# Reviewing a minibinder against TrmB

A tryptophan in a surface loop marks this site on TrmB, a tRNA (guanosine(46)-N7)-methyltransferase from Actinomycetes. The binder is a 67-residue minibinder with two helices at the interface. All structures and outcomes here are computed, so experiments could tell a different story.

Target sequence: MTAGQARAWERHWARLGRELTELPAGPLDLAGWFGRSAPVVLEIGSGMGETTAQLAAAEPEVNYLAVEVYRPGLAQLMMRAEASGLTNLRLVRGDAVVLLDEHIAPGSLAEVRIFFPDPWPKKKHHKRRLIQPDFVGLVATRLAPGGLLRLATDWEHYAVQMRDVCEAEPRLGNVYGGWAPRPEWRRVTKFEGRARDAGRISRDLVFERRT

Starting binder: MSRSSRAEAVLQRDLRRAIRVLLPQFAAFVQKNKDGEDSFAVFLKFFSKLFKISDRYREFFRRRRRR

In silico complex, binder last:
């Protein structure tokens, strides 16, 4: 971590963050932790936190929960949250599967967001991919009826896997009947400077928990 | 609710979210460029981006209705 990241951790972690392995058994008291009852959005893999902070700021009406294993990324996200005055963001450091399985109550999430998870491009590593039948089934149980699962990747083979796995889950329906409209989060970073070529093809999916 | 109606509702929420993300970025961009480009040119760049987002969503639904 940089010195700035370490200072952000010291100032904010105790209030904003929880280490997954230190949580008591059972579901998190999210309303108590956030200080209010509101729809909960879970983002899995917040990375360096730019998109996470932007979305939390844009959606002050939700309780925004991010789970990430990479400490420098979480530190950077806390810096971004401080800079933007965010009050609706909380962080868990740890494994998303364990968080969902052991600490998120059934039917309690309004939305789950998984943007650009590791594609593990080599065939021998495809078992490491997050989006698998058991995982999607777990997500489905944690979504409230009508709650959404949003996925994005720029790795074509993984995009097809994501679509097929989610379509096979009986508790989920494909909102768009196919690929969702391309995500705009990358396109809202800057208006000036070198134009980034938007030539990389991303695939997005949105699924809904059936009632 | 039909799939088309549900998709439209989700799409409208997503458009509002995209606008909410863009407005602070537009304000920050203007502040950094107050002596670089005139405000009108910056405004046109901002709305061109919003229009492209909206147009892609409208095109997406037109194609689905033909299925």
């Amino acid at each position: 971590m940089t010195a700035g990241q370490a200072r952000a951790w010291e100032r904010h972690w105790a209030r904003l963050g929880r280490e997954l392995t230190e949580l008591p058994a059972g579901p998190l008291d999210l309303a108590g932790w956030f200080g209010r009852s509101a729809p909960v959005v879970l983002e899995i893999g917040s990375g360096m936190g730019e998109t996470t902070a932007q979305l939390a700021a844009a959606e002050p009406e939700v309780n925004y929960l991010a789970v990430e294993v990479y400490r420098p990324g979480l530190a950077q996200l806390m810096m971004r949250a401080e800079a933007s005055g965010l009050t609706n963001l909380r962080l868990v450091r740890g494994d998303a599967v364990v968080l969902l399985d052991e600490h998120i109550a059934p039917g309690s999430l309004a939305e789950v967001r998984i943007f650009f998870p590791d594609p593990w491009p080599k065939k021998k590593h495809h078992k490491r991919r997050l989006i698998q039948p058991d995982f999607v089934g777990l997500v489905a149980t944690r979504l409230a009826p009508g709650g959404l699962l949003r996925l994005a990747t720029d790795w074509e083979h993984y995009a097809v896997q994501m679509r097929d796995v989610c379509e096979a889950e009986p508790r989920l329906g494909n909102v768009y009947g196919g690929w969702a409209p391309r995500p705009e989060w990358r396109r809202v970073t800057k208006f000036e400077g070198r134009a980034r070529d938007a030539g990389r093809i991303s695939r997005d999916l949105v699924f809904e928990r059936r009632t | 609710m039909s799939r088309s109606s549900r998709a439209e509702a989700v799409l409208q929420r997503d458009l509002r979210r995209a606008i909410r993300v863009l407005l602070p970025q537009f304000a920050a961009f203007v502040q950094k460029n107050k002596d670089g480009e005139d405000s009108f040119a910056v405004f046109l760049k901002f709305f061109s981006k919003l229009f492209k987002i909206s147009d892609r969503y409208r095109e997406f639904f037109r194609r689905r209705r033909r299925r």

The tryptophan is the target's W185. Binder helix 1 runs from target V175 and Y176, past R150 and W185, to the target helix bearing L55 and A58. Binder helix 2 lies against the target loop containing P181 and E184. The starting design is the first lead, and each variant is made from the current lead and compared with it.

## K49R + F60L

K49R + F60L is predicted to improve binding. In helix 2, K49 has no stable partner, whereas arginine forms a salt bridge with target E184. Binder F60 rests on target Y176, W179, A180 and P181, and the smaller leucine gives up that packing. The new charge pair may explain the gain, but neither substitution is tested alone. Both are carried forward.

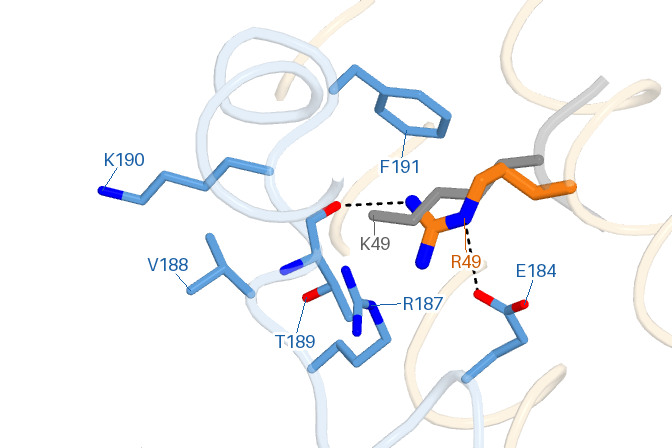
K49R near target E184, K190 and F191, with the old side chain gray, the new one orange and target residues blue. Only one of the repeated predictions is pictured each time, with dashes for its possible hydrogen bonds; the text follows the consensus of the predictions, so the two can differ.

## R13F + R17F + R56E

Were the binder to take on R13F + R17F + R56E, the predicted result would be a large loss of binding. The variant has no reliable pose, so only the old contacts can be read. Binder R17 packs against target L55, E59 and W185 and pairs with E59, though it lies near the positive R113 and R150. Binder R13 is also near R150, and R56 hydrogen bonds to the backbone of target R182. Two rigid rings and a charge reversal may be too disruptive together. The lead stands.

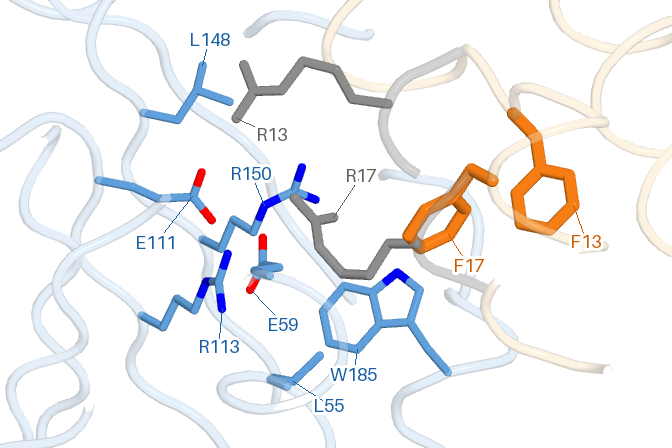
R13F and R17F laid onto the earlier pose, near target L55, E59, R113, R150 and W185.

## R3Q + A18L + F46Y

With R3Q + A18L + F46Y applied, binding is predicted to be greatly reduced, and no dependable pose emerges. In the lead, R3 lies against target V175 and G177, A18 against W185, and F46 against F191. Glutamine shortens the first side chain and removes its charge, leucine could crowd the tryptophan, and tyrosine adds a hydroxyl to a nonpolar contact. Any of these could be responsible, and none is kept.

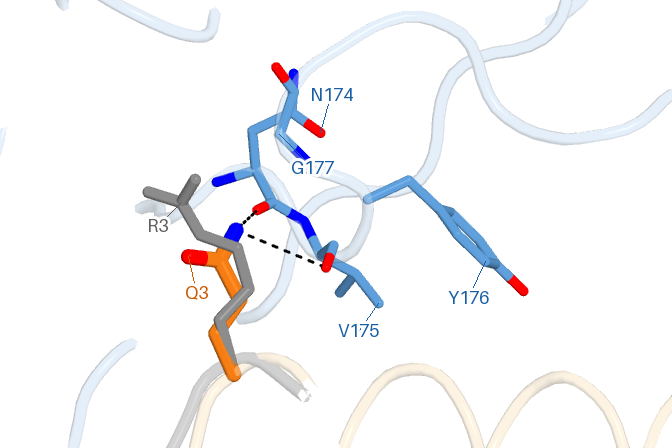
R3Q beside target N174, V175, Y176 and G177.

## F26Y

With F26Y, the predicted affinity stays about where it was. In helix 1, F26 touches target F191, while the tyrosine makes no lasting contact. Binder R13 also ceases to sit near target R150. The ring contact may be worth little, or its loss may be offset by reduced repulsion. The lead keeps F26.

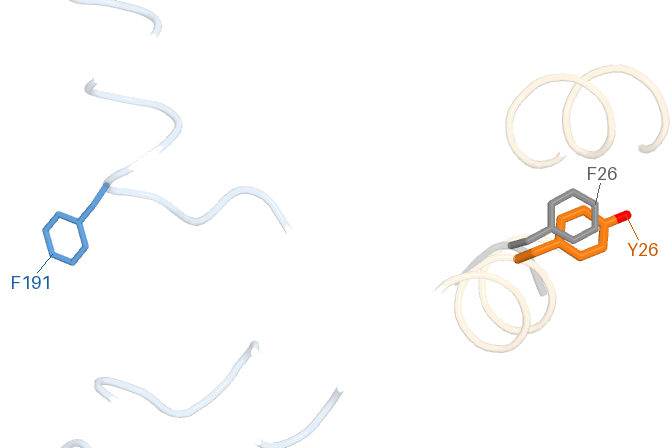
F26Y and target F191.

## R13F + R20P

R13F + R20P is expected to lower affinity sharply, leaving the binder's placement uncertain. In the lead, R20 packs on target A58, hydrogen bonds to its backbone and forms a salt bridge with target E61. Proline cannot reproduce those polar contacts and, lacking a backbone NH, may distort helix 1. However, R13F again replaces the arginine near target R150, so proline cannot take all the blame. The pair is dropped.

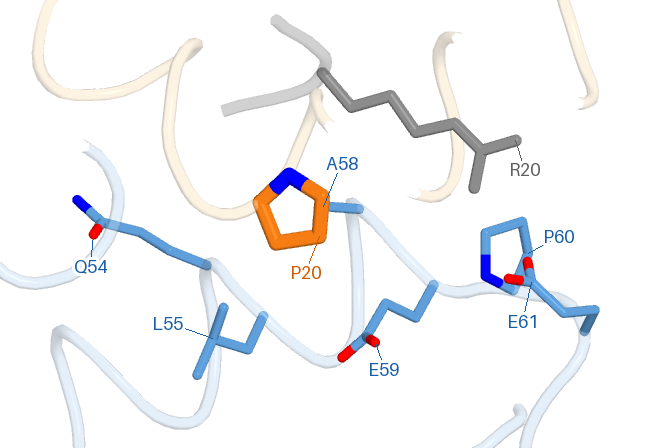
R20P laid onto the earlier pose, near target A58, E59, P60 and E61.

## A7G + F29M

A7G + F29M severely impairs predicted binding, and the model finds no convincing pose. Binder A7 sits against target V175 and Y176, and F29 against target F191. Glycine removes the contacting methyl group and tends to loosen helices, while methionine replaces a flat ring with a flexible chain. Helix 1 may thus lose support in two places. Neither substitution is retained.

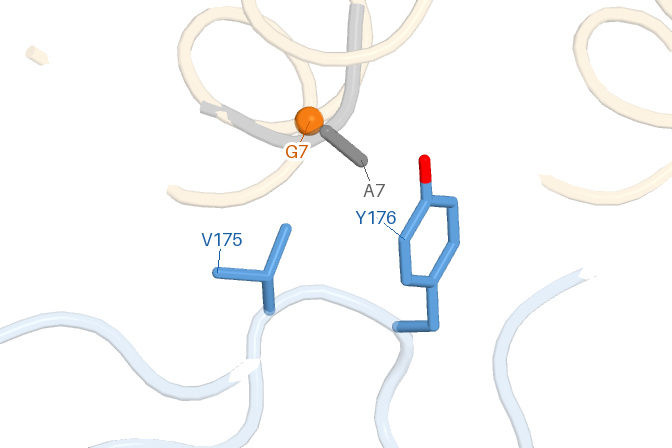
A7G beside target V175 and Y176.

## D14T + R17Y + I53N

Were the binder to take on D14T + R17Y + I53N, the result would be a steep predicted loss of binding. No trustworthy pose remains. The substitutions remove the charges that pair binder D14 with target R150 and binder R17 with target E59. They also put a polar group where I53 packs against target E184. Losing the salt bridges is a plausible cause, though this variant cannot separate them. The lead is unchanged.

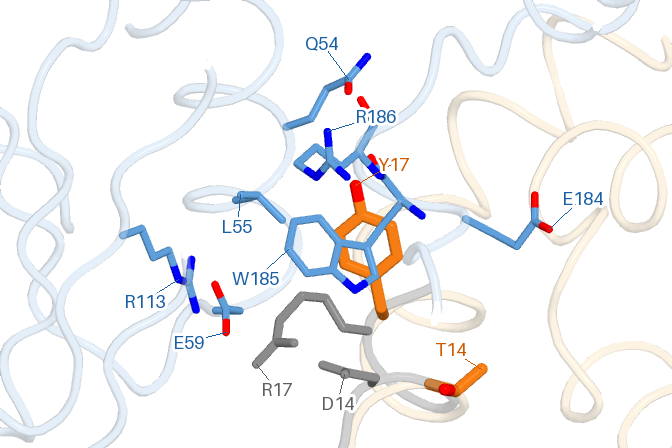
D14T and R17Y laid onto the earlier pose, near target L55, E59, R113, E184 and W185.

## R17L

With R17L applied, predicted binding is enhanced. Leucine keeps the arginine's packing against target L55, E59 and W185 and adds A58. The salt bridge to E59 disappears, but so does the positive charge that position 17 held near target R113 and R150. Binder D14 gains a hydrogen bond to W185, although binder R13 now approaches R113.

This isolated substitution suggests that the position favors compact nonpolar packing over a salt bridge made amid like charges. R17L joins the lead.

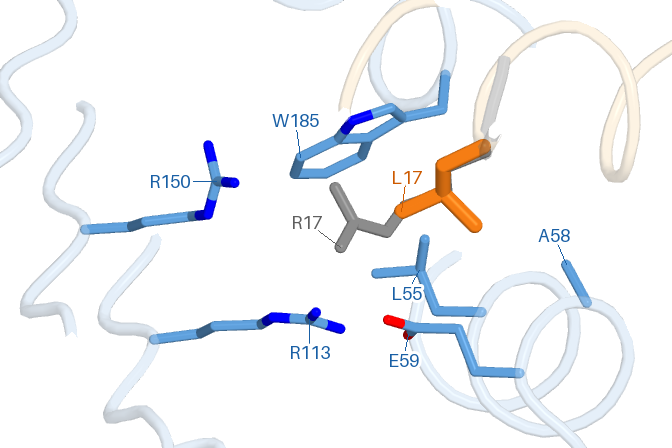
R17L among target L55, A58, E59, R113, R150 and W185.

## A7I

With A7I, the computed affinity holds roughly steady. Alanine touches only target Y176 in the current lead, and isoleucine reaches V175 as well. Meanwhile, binder V10 loses V175, A18 loses target E184, and F29 loses target F191. The extra bulk appears to redistribute packing without a net benefit, and the lead keeps A7.

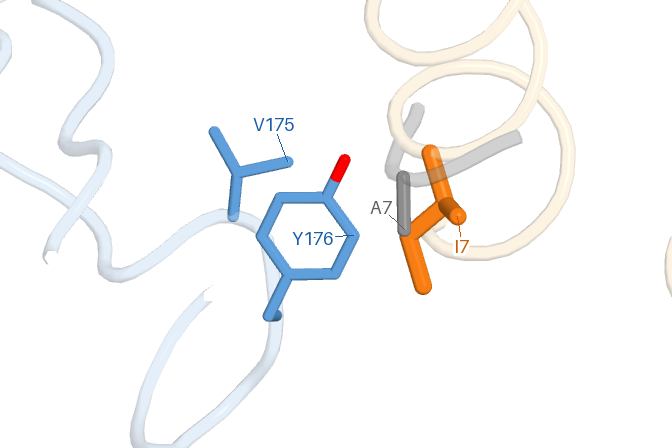
A7I against target V175 and Y176.

## D14V

D14V is expected to lower affinity drastically, and the variant has no credible pose. Binder D14 forms a salt bridge with target R150 and a hydrogen bond with W185. Valine's side chain can do neither, and it is also less comfortable in a helix. Since nothing else changes, this is direct evidence that the model depends on the aspartate, most likely for its carboxylate. D14 stays.

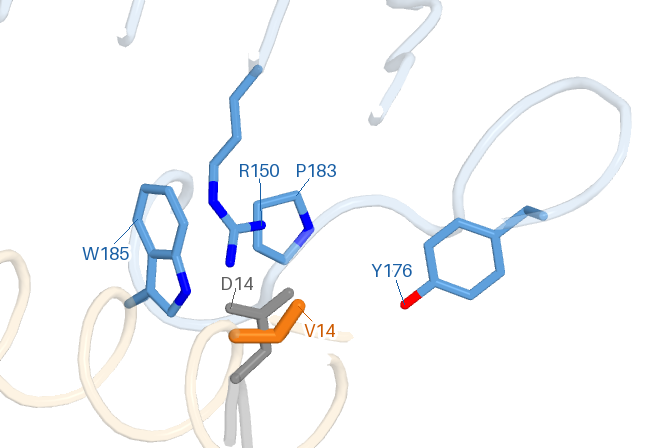
D14V laid onto the earlier pose, near target R150, Y176, P183 and W185.

## R20M + R64F

R20M + R64F is predicted to improve binding. Methionine preserves packing on target A58 while surrendering the arginine's backbone hydrogen bond and its salt bridge to target E61. Near the end of helix 2, R64 has no persistent contact, but phenylalanine settles against target Y176 and P181, whose rings suit an aromatic partner.

Elsewhere, binder R16 takes over the pairing with E61, R56 bonds to the backbone of target R182, and D14 packs on W185 as A18 loses touch with it. The new aromatic contact is an attractive explanation, but it is not isolated. Both substitutions are adopted.

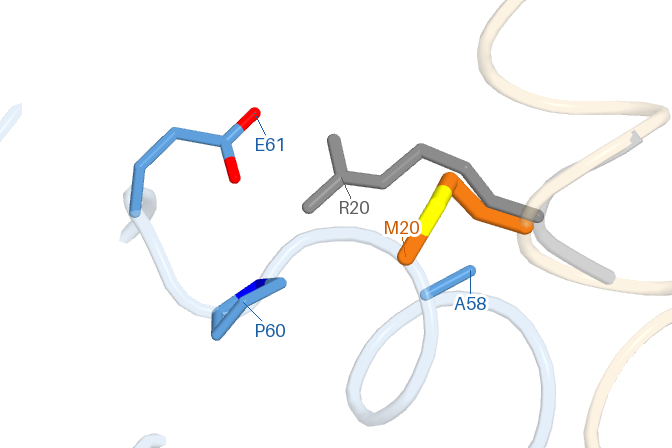
R20M near target A58, P60 and E61.

## A7I + P24L + R56A

Were the binder to take on A7I + P24L + R56A, the modelled result would be an improvement in binding. I7 again adds target V175 to its Y176 contact. P24 has no regular partner, whereas leucine covers target A57 and A58 and may also steady helix 1. A56 still touches target E184 but gives up the arginine's salt bridge to it and the hydrogen bond to the R182 backbone.

Binder Y57 gains a hydrogen bond to the E184 backbone, A18 regains W185, and V21 meets target Q54. Binder V10 and I53 lose V175 and E184, respectively. A7I alone made little difference in an earlier lead, which points tentatively to the other substitutions. All three are carried forward.

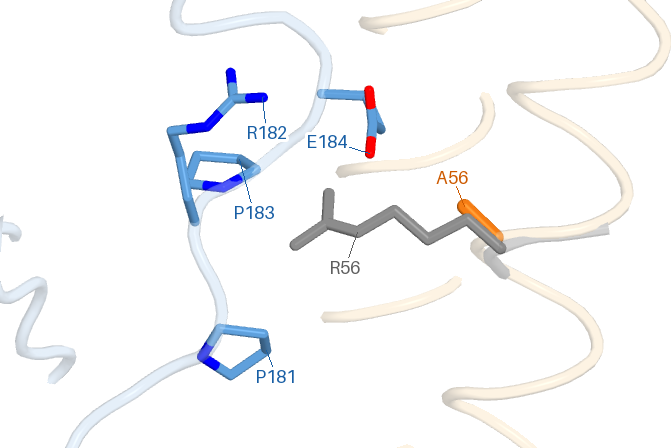
R56A beside target P181, R182, P183 and E184.

## A9R + S48E + F61L

With A9R + S48E + F61L applied, predicted binding is roughly maintained. R9 forms a salt bridge with target E208 where alanine had no contact. Binder positions 48 and 61 stay clear of the target before and after. Binder Y57 loses its packing and hydrogen bond with target E184, which may cancel any benefit from the new charge pair. The lead stays as it is.

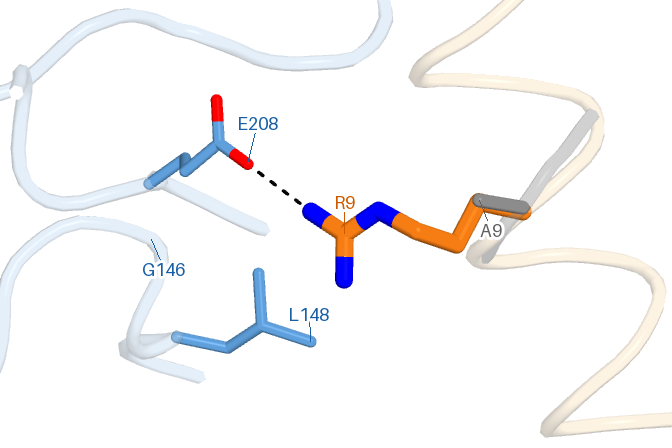
A9R near target G146, L148 and E208.

## S39R + S54N

With S39R + S54N, the predicted affinity barely moves. Neither helix 2 position engages the target, with either side chain. Elsewhere, binder Q25 meets target F191, R49 bonds to the backbone of target G193, and D14 loses its packing on W185. These indirect shifts seem to amount to little, and the pair is not kept.

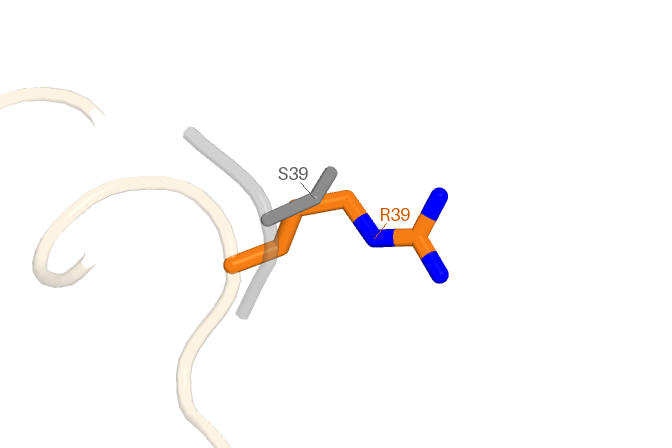
S39R, with no target residue close enough to be drawn.

## L17F + V21L + R49Y

L17F + V21L + R49Y is expected to lower affinity substantially. F17 touches the same target residues as L17: L55, A58, E59 and W185. L21 adds W185 to the valine's Q54 contact, and Y49 reaches target F191 where arginine had no stable partner.

Binder D14, however, loses both its hydrogen bond and its packing with W185. Larger side chains at 17 and 21 may disturb the fit around the tryptophan, so that added contact comes at the cost of a more valuable interaction. The variant is set aside.

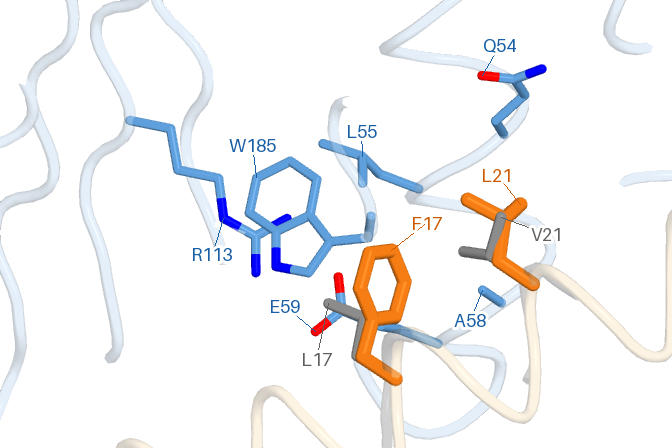
L17F and V21L near target Q54, L55, A58, E59 and W185.

## R3Q + R13L

R3Q + R13L is predicted to impair binding heavily, with no well-defined pose. Binder R3 hydrogen bonds to the backbone of target N174 and V175, which the shorter glutamine may not reach. R13 only grazes target L148, so its contacts offer little explanation. Every variant replacing either arginine fares much worse, but always with other substitutions present. Both arginines remain.

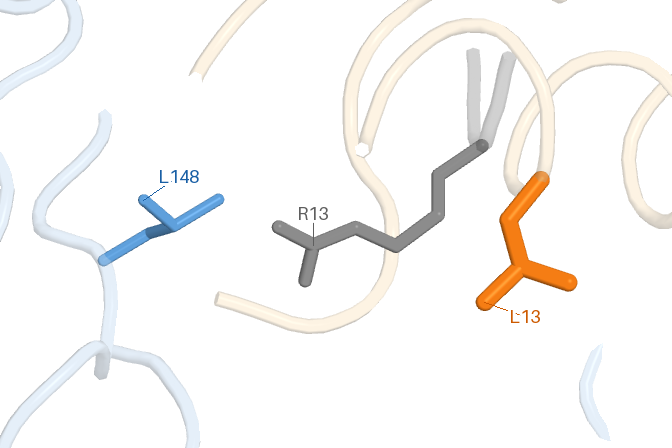
R13L laid onto the earlier pose, beside target L148.

## The resulting design

The best design overall carries A7I + R17L + R20M + P24L + K49R + R56A + F60L + R64F. It is predicted to bind far better than the start, with a confidently modelled interface.

Final binder: MSRSSRIEAVLQRDLRLAIMVLLLQFAAFVQKNKDGEDSFAVFLKFFSRLFKISDAYRELFRRFRRR

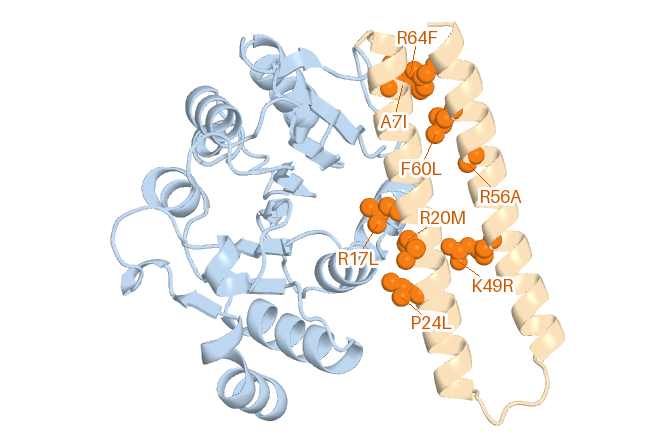
The final complex, with the target pale blue, the binder pale orange and side chains that differ from the start shown as orange spheres.

## What this site favors

The predictions favor an aspartate at binder position 14, paired with target R150 and hydrogen bonded to W185, and a leucine at 17, packed among target L55, A58, E59 and W185. These positions have the strongest support, because single substitutions test them.

Evidence for the surrounding positions comes mainly from combinations and final contacts. It favors nonpolar side chains at binder 20 and 24 over target A57 and A58, and modest ones at 18 and 21 near W185 and Q54. Target Y176 takes aliphatic residues at binder 7, 10 and 11 and a phenylalanine at 64, which shares target P181 with L60. Binder A56 and Y57 meet target E184, while R3 bonds to the target backbone and R6 pairs with E208.

The predictions argue against removing the carboxylate at 14 or returning to arginine at 17. More tentatively, they discourage aromatic rings at 17, extra bulk around W185, glycine or proline within helix 1, and replacing R3 or R13. An added salt bridge or packing contact does not reliably improve predicted binding, so each is best judged alongside what the rest of the interface loses.